User: How can a binder grip a site made mostly of greasy helical side chains while also satisfying the polar groups among them? The target is an RsbT co-antagonist protein RsbRD N-terminal domain-containing protein from unclassified Candidatus Rokubacteria.

Target: MSTPGGLGERIEAAVEERLEEAVEFVCMDLLVQLRRAHGRPAPAAKSAGDRQEFQGLVHEWLLHLRGALLDGLPPEEVQKVSRAEEARGREEIPRLLAGQVALARVLPDYWQRFETLSAAFTQARVMTRPRRSRLWPFR

Starting 66-residue minibinder: PLSIWQLIFQYLLFAAYLPGKESQFRKFMRRFLRRAEERGVRTAEEWQRLFEEEMEEFLEEERRRR

Here is the predicted structure of the unmutated complex.
């Protein structure tokens, strides 16, 4: 059993024995880090509210990727992405995923930008919103 | 190393391709990580390329199992 040292190492330590729980662990660990950065208590248990909050975070993340990666594309390429999203068409997160798959085929530097944008998304959430208290400017 | 965001992305793709089979993600990831080590996978592009190869194999296997 590996001892967790950082986020990535903790994920790898959990993977071998409990992948379903590892996926939940990854989701909760990211959520815990964001809550700590915003001055909120860590989640006590896996609840419907915690899963909904994680889905919201994933939704924001995918919208962040979409907005940045569509910026500057010709309308014809934007339409290709939109058609891929519409073809999937039922739930927002699967739709946005289909758009990202389409973007990965259109943009030769997709994965480099994916990593940069995702790191920036995480950093912005951790560093610029240290507390989700009554003092956050847009309560 | 596989980033947390790419891991989340891969899970979401797995769930989209195999709805109702999310419990199988552990089996998939164990094999995937083993092959990644064998091939010396390093970059996000390499991780995703291997993921797609493994996903295609896994889907083929699931079709045969019914």

Advisor: Every structure and binding effect here is computed, not measured. The binder's first helix lays Trp5 and Phe9 against target Trp61 and Phe114, while binder Ser3 hydrogen-bonds to target Glu115. Swapped residues always belong to the binder, and their contact partners to the target.

User: What does the mutant with p.Tyr11Phe, p.Arg26Pro and p.Gln48Tyr do?

Advisor: Tyr11 touches Val23, Gln48 meets Trp111, and Arg26 contacts Leu19 and hydrogen-bonds to Glu17's backbone. The combination is predicted to be advantageous and becomes the baseline. The binder shifts: Phe11 reaches Leu30, Tyr48 keeps Trp111, Pro26 lacks a steady partner, and binder Ile8 gains Trp61. Better hydrophobic packing may contribute, though no swap is isolated.

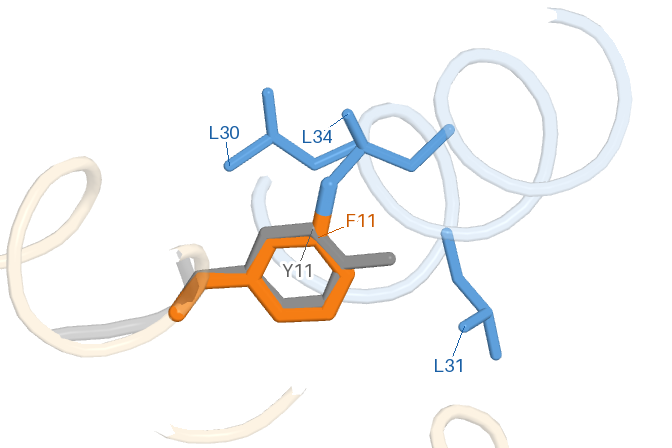
The p.Tyr11Phe swap near target Leu30, Leu31 and Leu34 (blue), old side chain gray and new orange, with the old binder overlaid on the new pose. Only one of the repeated predictions is pictured each time, with dashes for its possible hydrogen bonds; the text goes by what most predictions agree on, which may be fewer bonds.

User: And p.Trp5Tyr, p.Pro19Tyr and p.Ser23Met?

Advisor: Trp5 nestles among Trp61, Phe114, Phe121 and others, hydrogen-bonding to Thr122; Pro19 grazes Arg40, and Ser23 has no partner. This is predicted to be severely damaging, leaving no reliable placement. Tyrosine may lack the indole's breadth and bonding geometry.

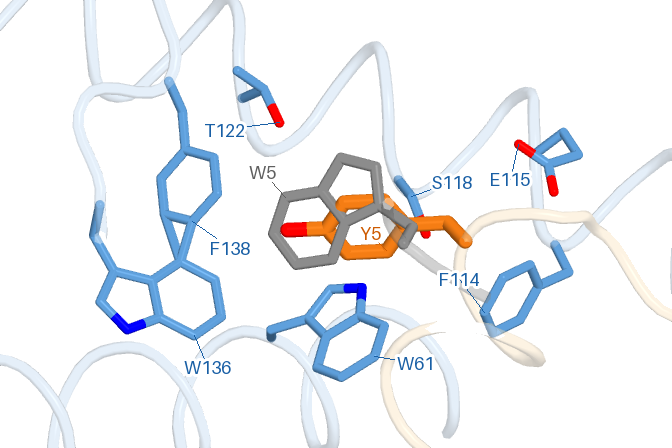
The p.Trp5Tyr swap, overlaid on the earlier pose, near target Trp61, Phe114 and Thr122.

User: What about p.Leu7Trp with p.Leu33Pro?

Advisor: Leu7 lacks steady contacts; Leu33 brushes Leu19. The predicted effect is damaging. Neither replacement engages, and the shifted binder loses its Ile8 contact with Trp61 and its Leu13 contact with Val101. Proline may distort the second helix here.

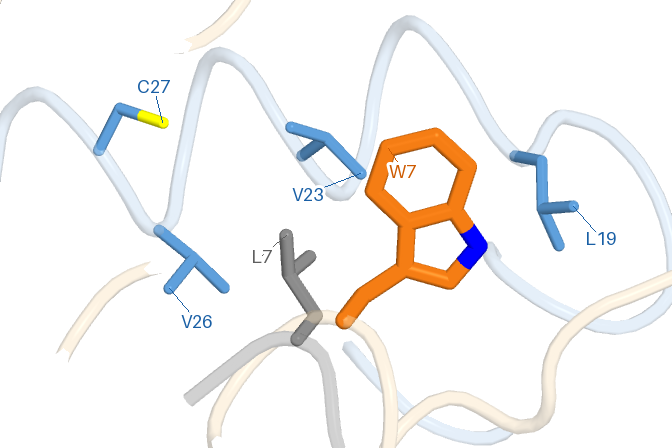
The p.Leu7Trp swap near target Val23 and Val26.

User: p.Phe9Leu with p.Pro26Ala?

Advisor: Phe9 contacts Trp61, Leu97, Gln100 and Phe114; Pro26 has no partner. The pair is predicted to be highly damaging, with placement uncertain. Leucine may underfill the ring's space.

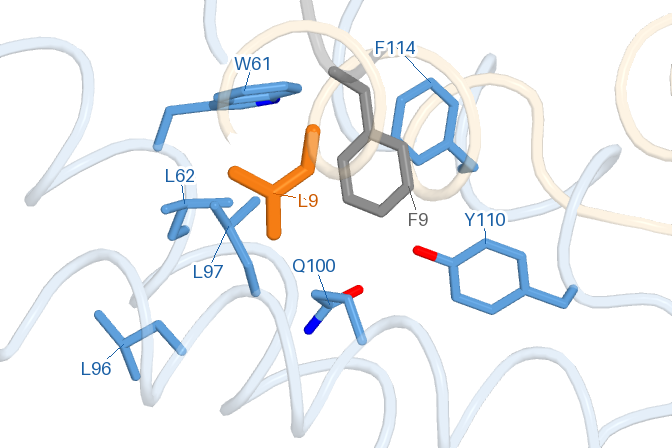
The p.Phe9Leu swap, overlaid on the earlier pose, near target Trp61, Leu97 and Phe114.

User: Take p.Leu12Phe, p.Phe25Val and p.Trp47Tyr.

Advisor: Only Leu12 touches the target, at Leu97. Predictions make this mutant severely damaging, without a dependable arrangement. Phenylalanine could crowd the interface, or shrinking two aromatics could loosen the binder's fold.

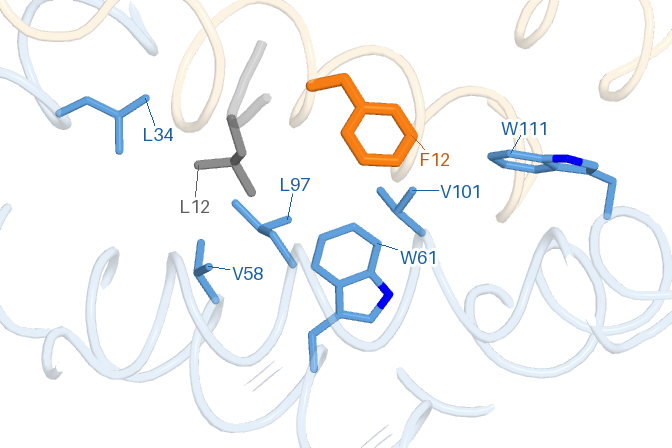
The p.Leu12Phe swap, overlaid on the earlier pose, near target Trp61 and Leu97.

User: How do p.Pro19Leu, p.Pro26Ala and p.Leu33Phe fare?

Advisor: Pro19 skims Arg40, Leu33 skims Leu19, and Pro26 holds nothing steadily. They are predicted to be very damaging, and no clear binding mode emerges. Removing two prolines might change the backbone's shape.

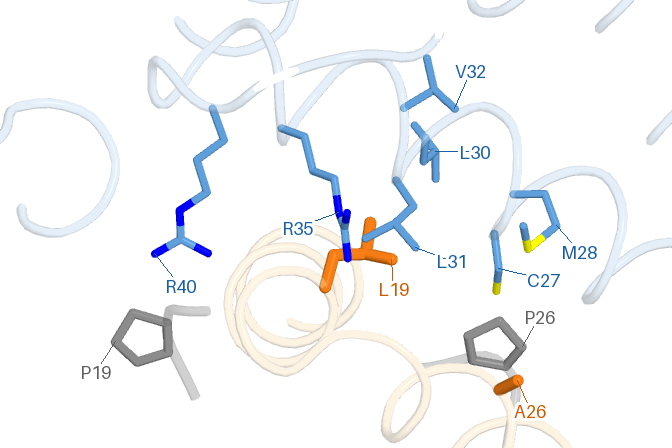
The p.Pro19Leu and p.Pro26Ala swaps, overlaid on the earlier pose, near target Leu31 and Arg40.

User: And p.Ser3Glu, p.Glu45Asp and p.Tyr48Arg?

Advisor: Ser3 bonds to Glu115, Tyr48 leans on Trp111, and Glu45 is unengaged. The computed result is severely damaging, with no trustworthy placement. Glu3 might repel Glu115, and Arg48 gives up an aromatic ring.

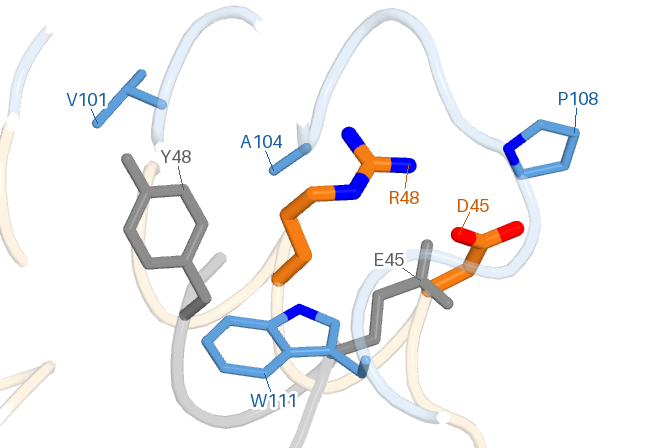
The p.Tyr48Arg and p.Glu45Asp swaps near target Pro108 and Trp111.

User: What of p.Glu22Gln with p.Glu45Lys?

Advisor: Glu22 touches Leu31; Glu45 has no partner. This is predicted to be tolerated, essentially neutral, so the baseline stays. Gln22 releases Leu31 and Lys45 meets Arg105. As the binder shifts, its Gln6 hydrogen-bonds to Trp111, its Ile8 gains Val26 and its Phe11 loses Leu30. Gains and losses may cancel.

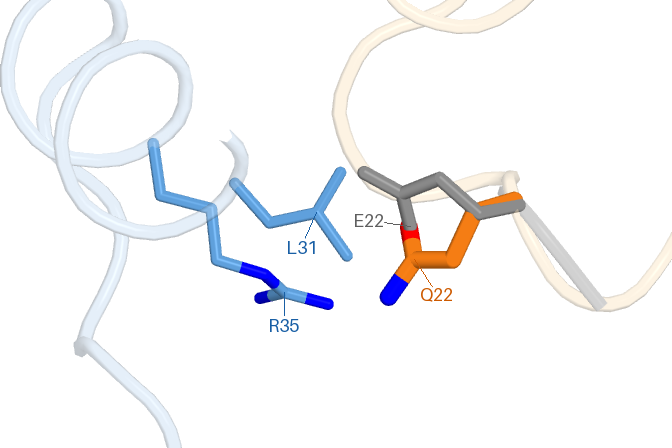
The p.Glu22Gln swap near target Leu31 and Arg35, old binder overlaid on the new pose.

User: p.Leu13Val with p.Ala16Tyr?

Advisor: Leu13 rests on Val101; Ala16 grazes Arg88. The mutant is predicted to be damaging. Val13 moves to Leu97, while Tyr16 contacts Pro94 and Leu97 and makes a backbone hydrogen bond with Arg88. Losing Val101 may outweigh these additions.

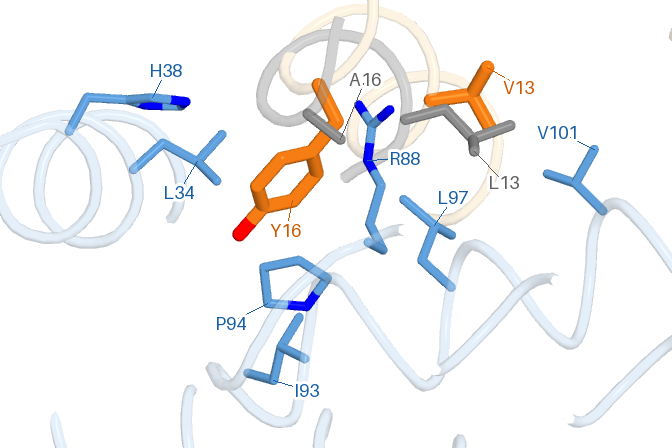
The p.Ala16Tyr and p.Leu13Val swaps near target Arg88, Pro94, Leu97 and Val101.

User: Consider p.Ser3Arg with p.Arg30Lys.

Advisor: Ser3 bonds to Glu115, and Arg30 touches Glu20. A strongly damaging effect is predicted. Arg3 merely brushes target Leu7 and Arg10, Lys30 disengages, and the repositioned binder loses contacts from Ile8 to Trp61 and Phe11 to Leu30. The serine's bond may help align the first helix.

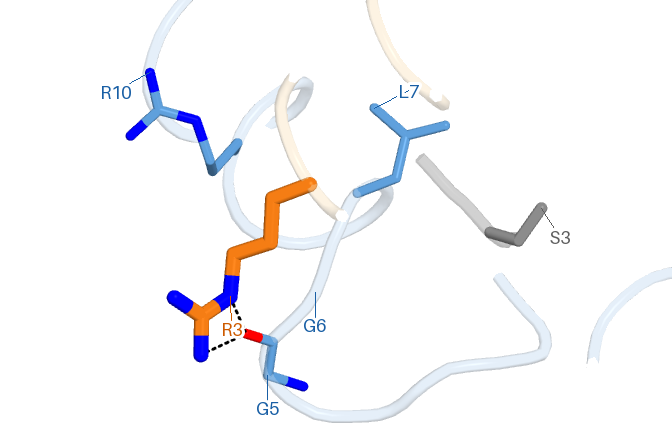
The p.Ser3Arg swap near target Leu7 and Arg10, old binder overlaid on the new pose.

User: And p.Ala16Gln with p.Glu46Gln?

Advisor: Ala16 grazes Arg88; Glu46 has no partner. The pair is predicted to be advantageous, and both join the baseline. Gln16 lies against Arg88 and Pro94, Gln46 stays unengaged, and binder Ile8 loses Trp61. Gln16's longer reach plausibly helps, though removing Glu46's charge could too.

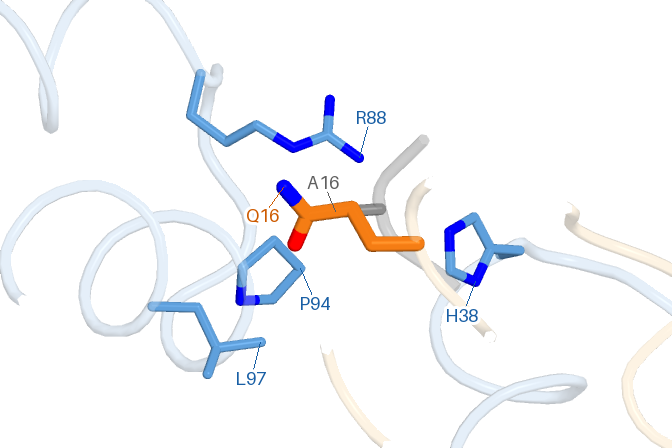
The p.Ala16Gln swap near target Arg88 and Pro94.

User: What about p.Gln6Met with p.Glu45Ile?

Advisor: In this baseline both touch Trp111, and Gln6 also meets Phe114. The swaps are predicted to be severely damaging. Met6 keeps both partners, while Ile45 turns to Arg105. Contacts alone hardly explain so large a drop.

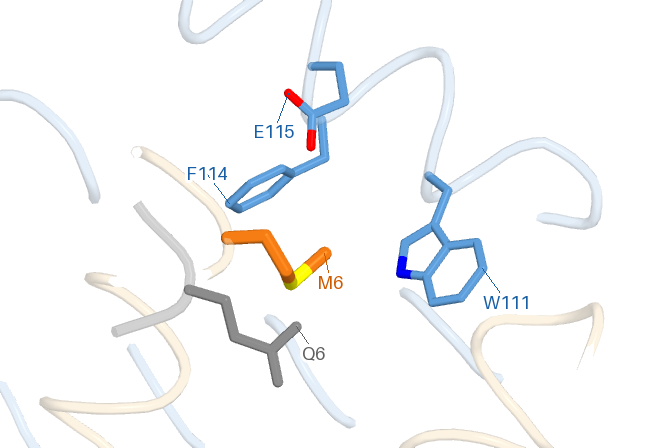
The p.Gln6Met swap near target Trp111 and Phe114.

User: p.Gln6Leu with p.Leu7Arg?

Advisor: Gln6 meets Trp111 and Phe114; Leu7 skims Val26. The prediction is again very damaging. Leu6 retains both partners and Arg7 touches Leu30 and hydrogen-bonds to Gln33, but the binder moves and its Phe11 loses Cys27. Position 6 may need its polar amide.

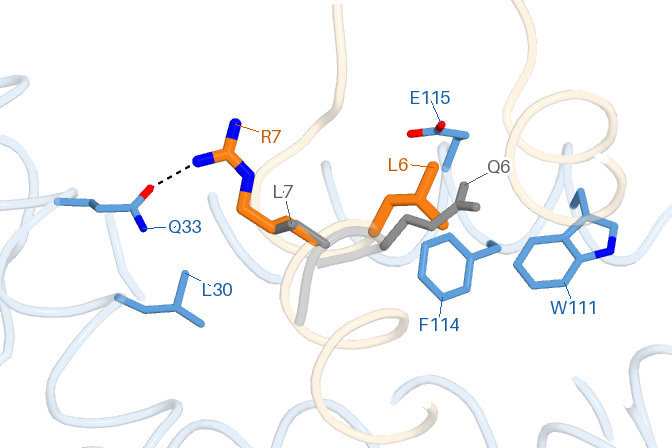
The p.Gln6Leu and p.Leu7Arg swaps near target Gln33 and Trp111, old binder overlaid on the new pose.

User: How about p.Ile8Val with p.Glu45Gln?

Advisor: Ile8 contacts Leu30, and Glu45 contacts Trp111. This is predicted to be damaging. Val8 only grazes Trp61 and Gln45 only grazes Ala104, suggesting looser packing.

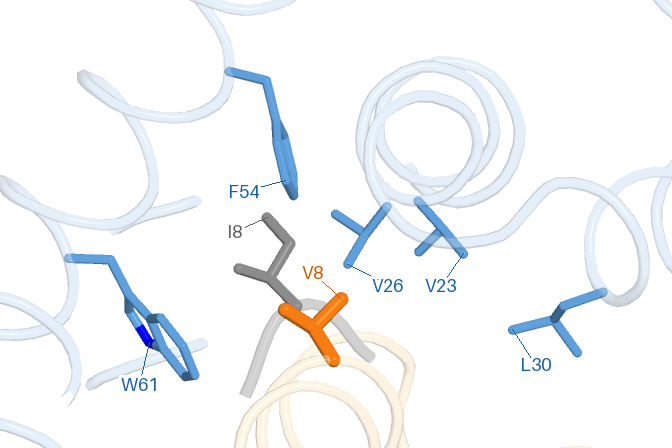
The p.Ile8Val swap near target Leu30 and Trp61.

User: And p.Phe9Leu, p.Glu22Leu and p.Leu33Val?

Advisor: Only Phe9 now engages, touching Trp61, Leu97, Gln100, Trp111 and Phe114. The trio comes out as damaging in prediction. Leu9 keeps just Trp111 and Phe114. In the altered pose, Leu22 gains Leu19 and Val23, and binder Ile4 gains Gln33 and Leu34, apparently without compensating for the ring.

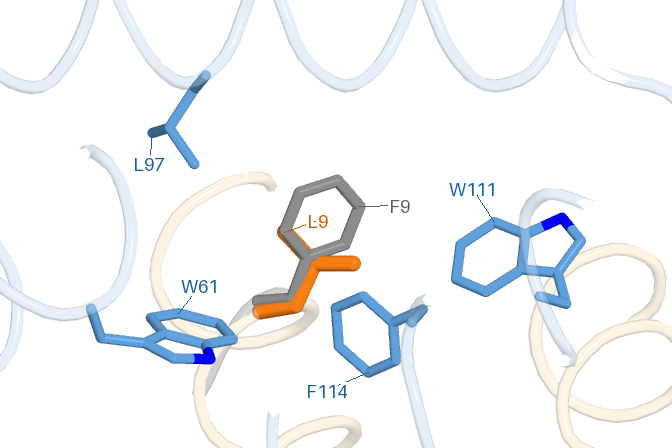
The p.Phe9Leu swap near target Trp61 and Phe114, old binder overlaid on the new pose.

User: p.Leu7Arg with p.Tyr17Asn?

Advisor: Leu7 brushes Val26; Tyr17 lacks a partner. This mutant is predicted to be heavily damaging, although Arg7 hydrogen-bonds to Gln33 and Asn17 makes a backbone bond with Arg88. Both Arg7 mutants shift, so arginine may pull the helix out of position.

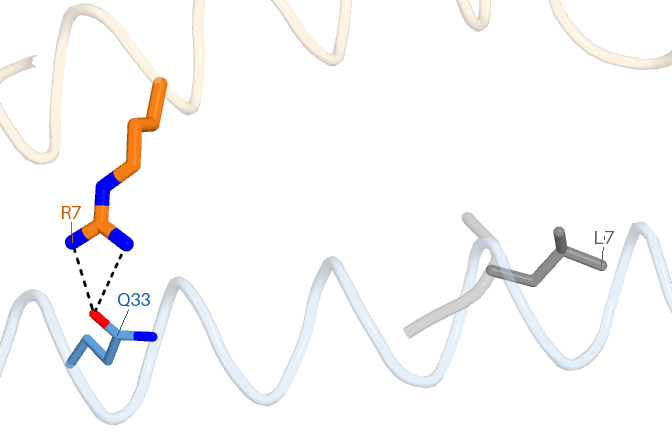
The p.Leu7Arg swap near target Gln33, old binder overlaid on the new pose.

User: Take p.Ser3Thr, p.Leu12Ala and p.Pro19Ala.

Advisor: Ser3 bonds to Glu115, Leu12 meets Leu97, and Pro19 is unengaged. Together the swaps are predicted to be severely damaging, leaving the placement unresolved. Alanine may leave a gap, and threonine's branch may disturb the bond.

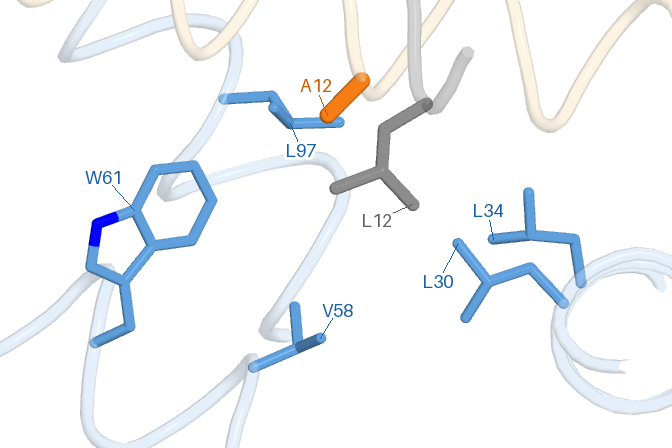
The p.Leu12Ala swap, overlaid on the earlier pose, near target Trp61 and Leu97.

User: What of p.Ser23Gly with p.Phe32Val?

Advisor: Neither residue steadily touches the target. The pair is predicted to be highly damaging. The binder shifts, with neither replacement making contact. Both favor helices less, so the second helix may be destabilized.

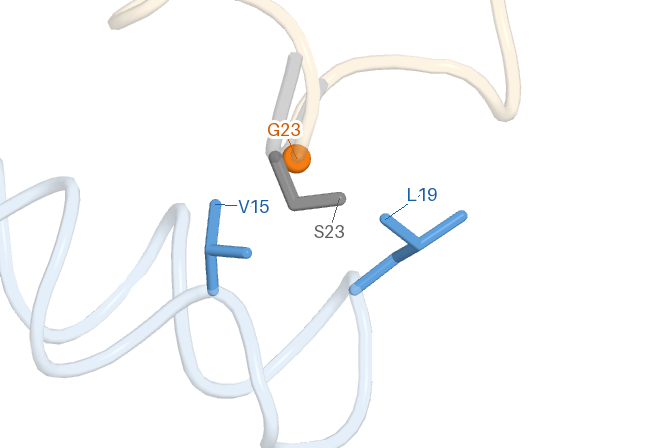
The p.Ser23Gly swap with target Val15 and Leu19, old binder overlaid on the new pose.

User: Which design comes out best?

Advisor: The predicted best carries p.Tyr11Phe, p.Ala16Gln, p.Arg26Pro, p.Glu46Gln and p.Gln48Tyr, and its interface is confidently modelled.

Sequence: PLSIWQLIFQFLLFAQYLPGKESQFPKFMRRFLRRAEERGVRTAEQWYRLFEEEMEEFLEEERRRR

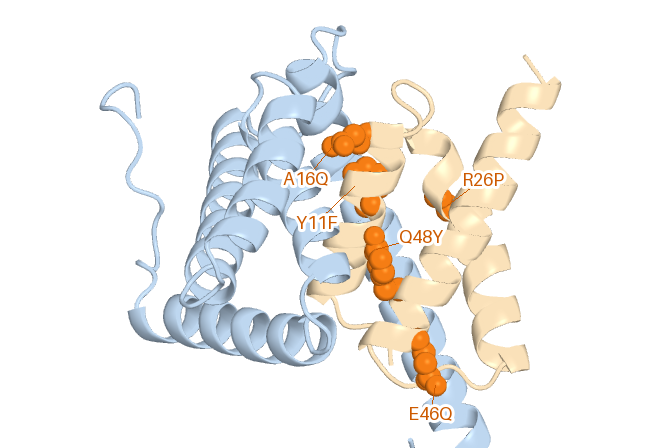
The final complex, target pale blue and binder pale orange, with changed side chains as orange spheres.

User: So what does this target want?

Advisor: The predictions favor an interface carried by the binder's first helix, with large aromatics, Trp5 and Phe9, against target Trp61 and Phe114. Around them, hydrophobic binder residues Ile8, Phe11, Leu12 and Leu13 cover target Leu30, Val26, Leu97 and Val101 respectively, while binder Tyr48 meets target Trp111. They also favor polar binder residues in particular places: small Ser3 for Glu115, Gln6 beside Trp111, and Gln16 against Arg88 and Pro94.

Because swaps come in groups, individual preferences remain inferences. Still, the predictions argue against shrinking the aromatic anchors, resizing Leu12, replacing Ser3, making position 6 greasy, putting arginine at 7 or weakening the supporting helices, even when new contacts appear.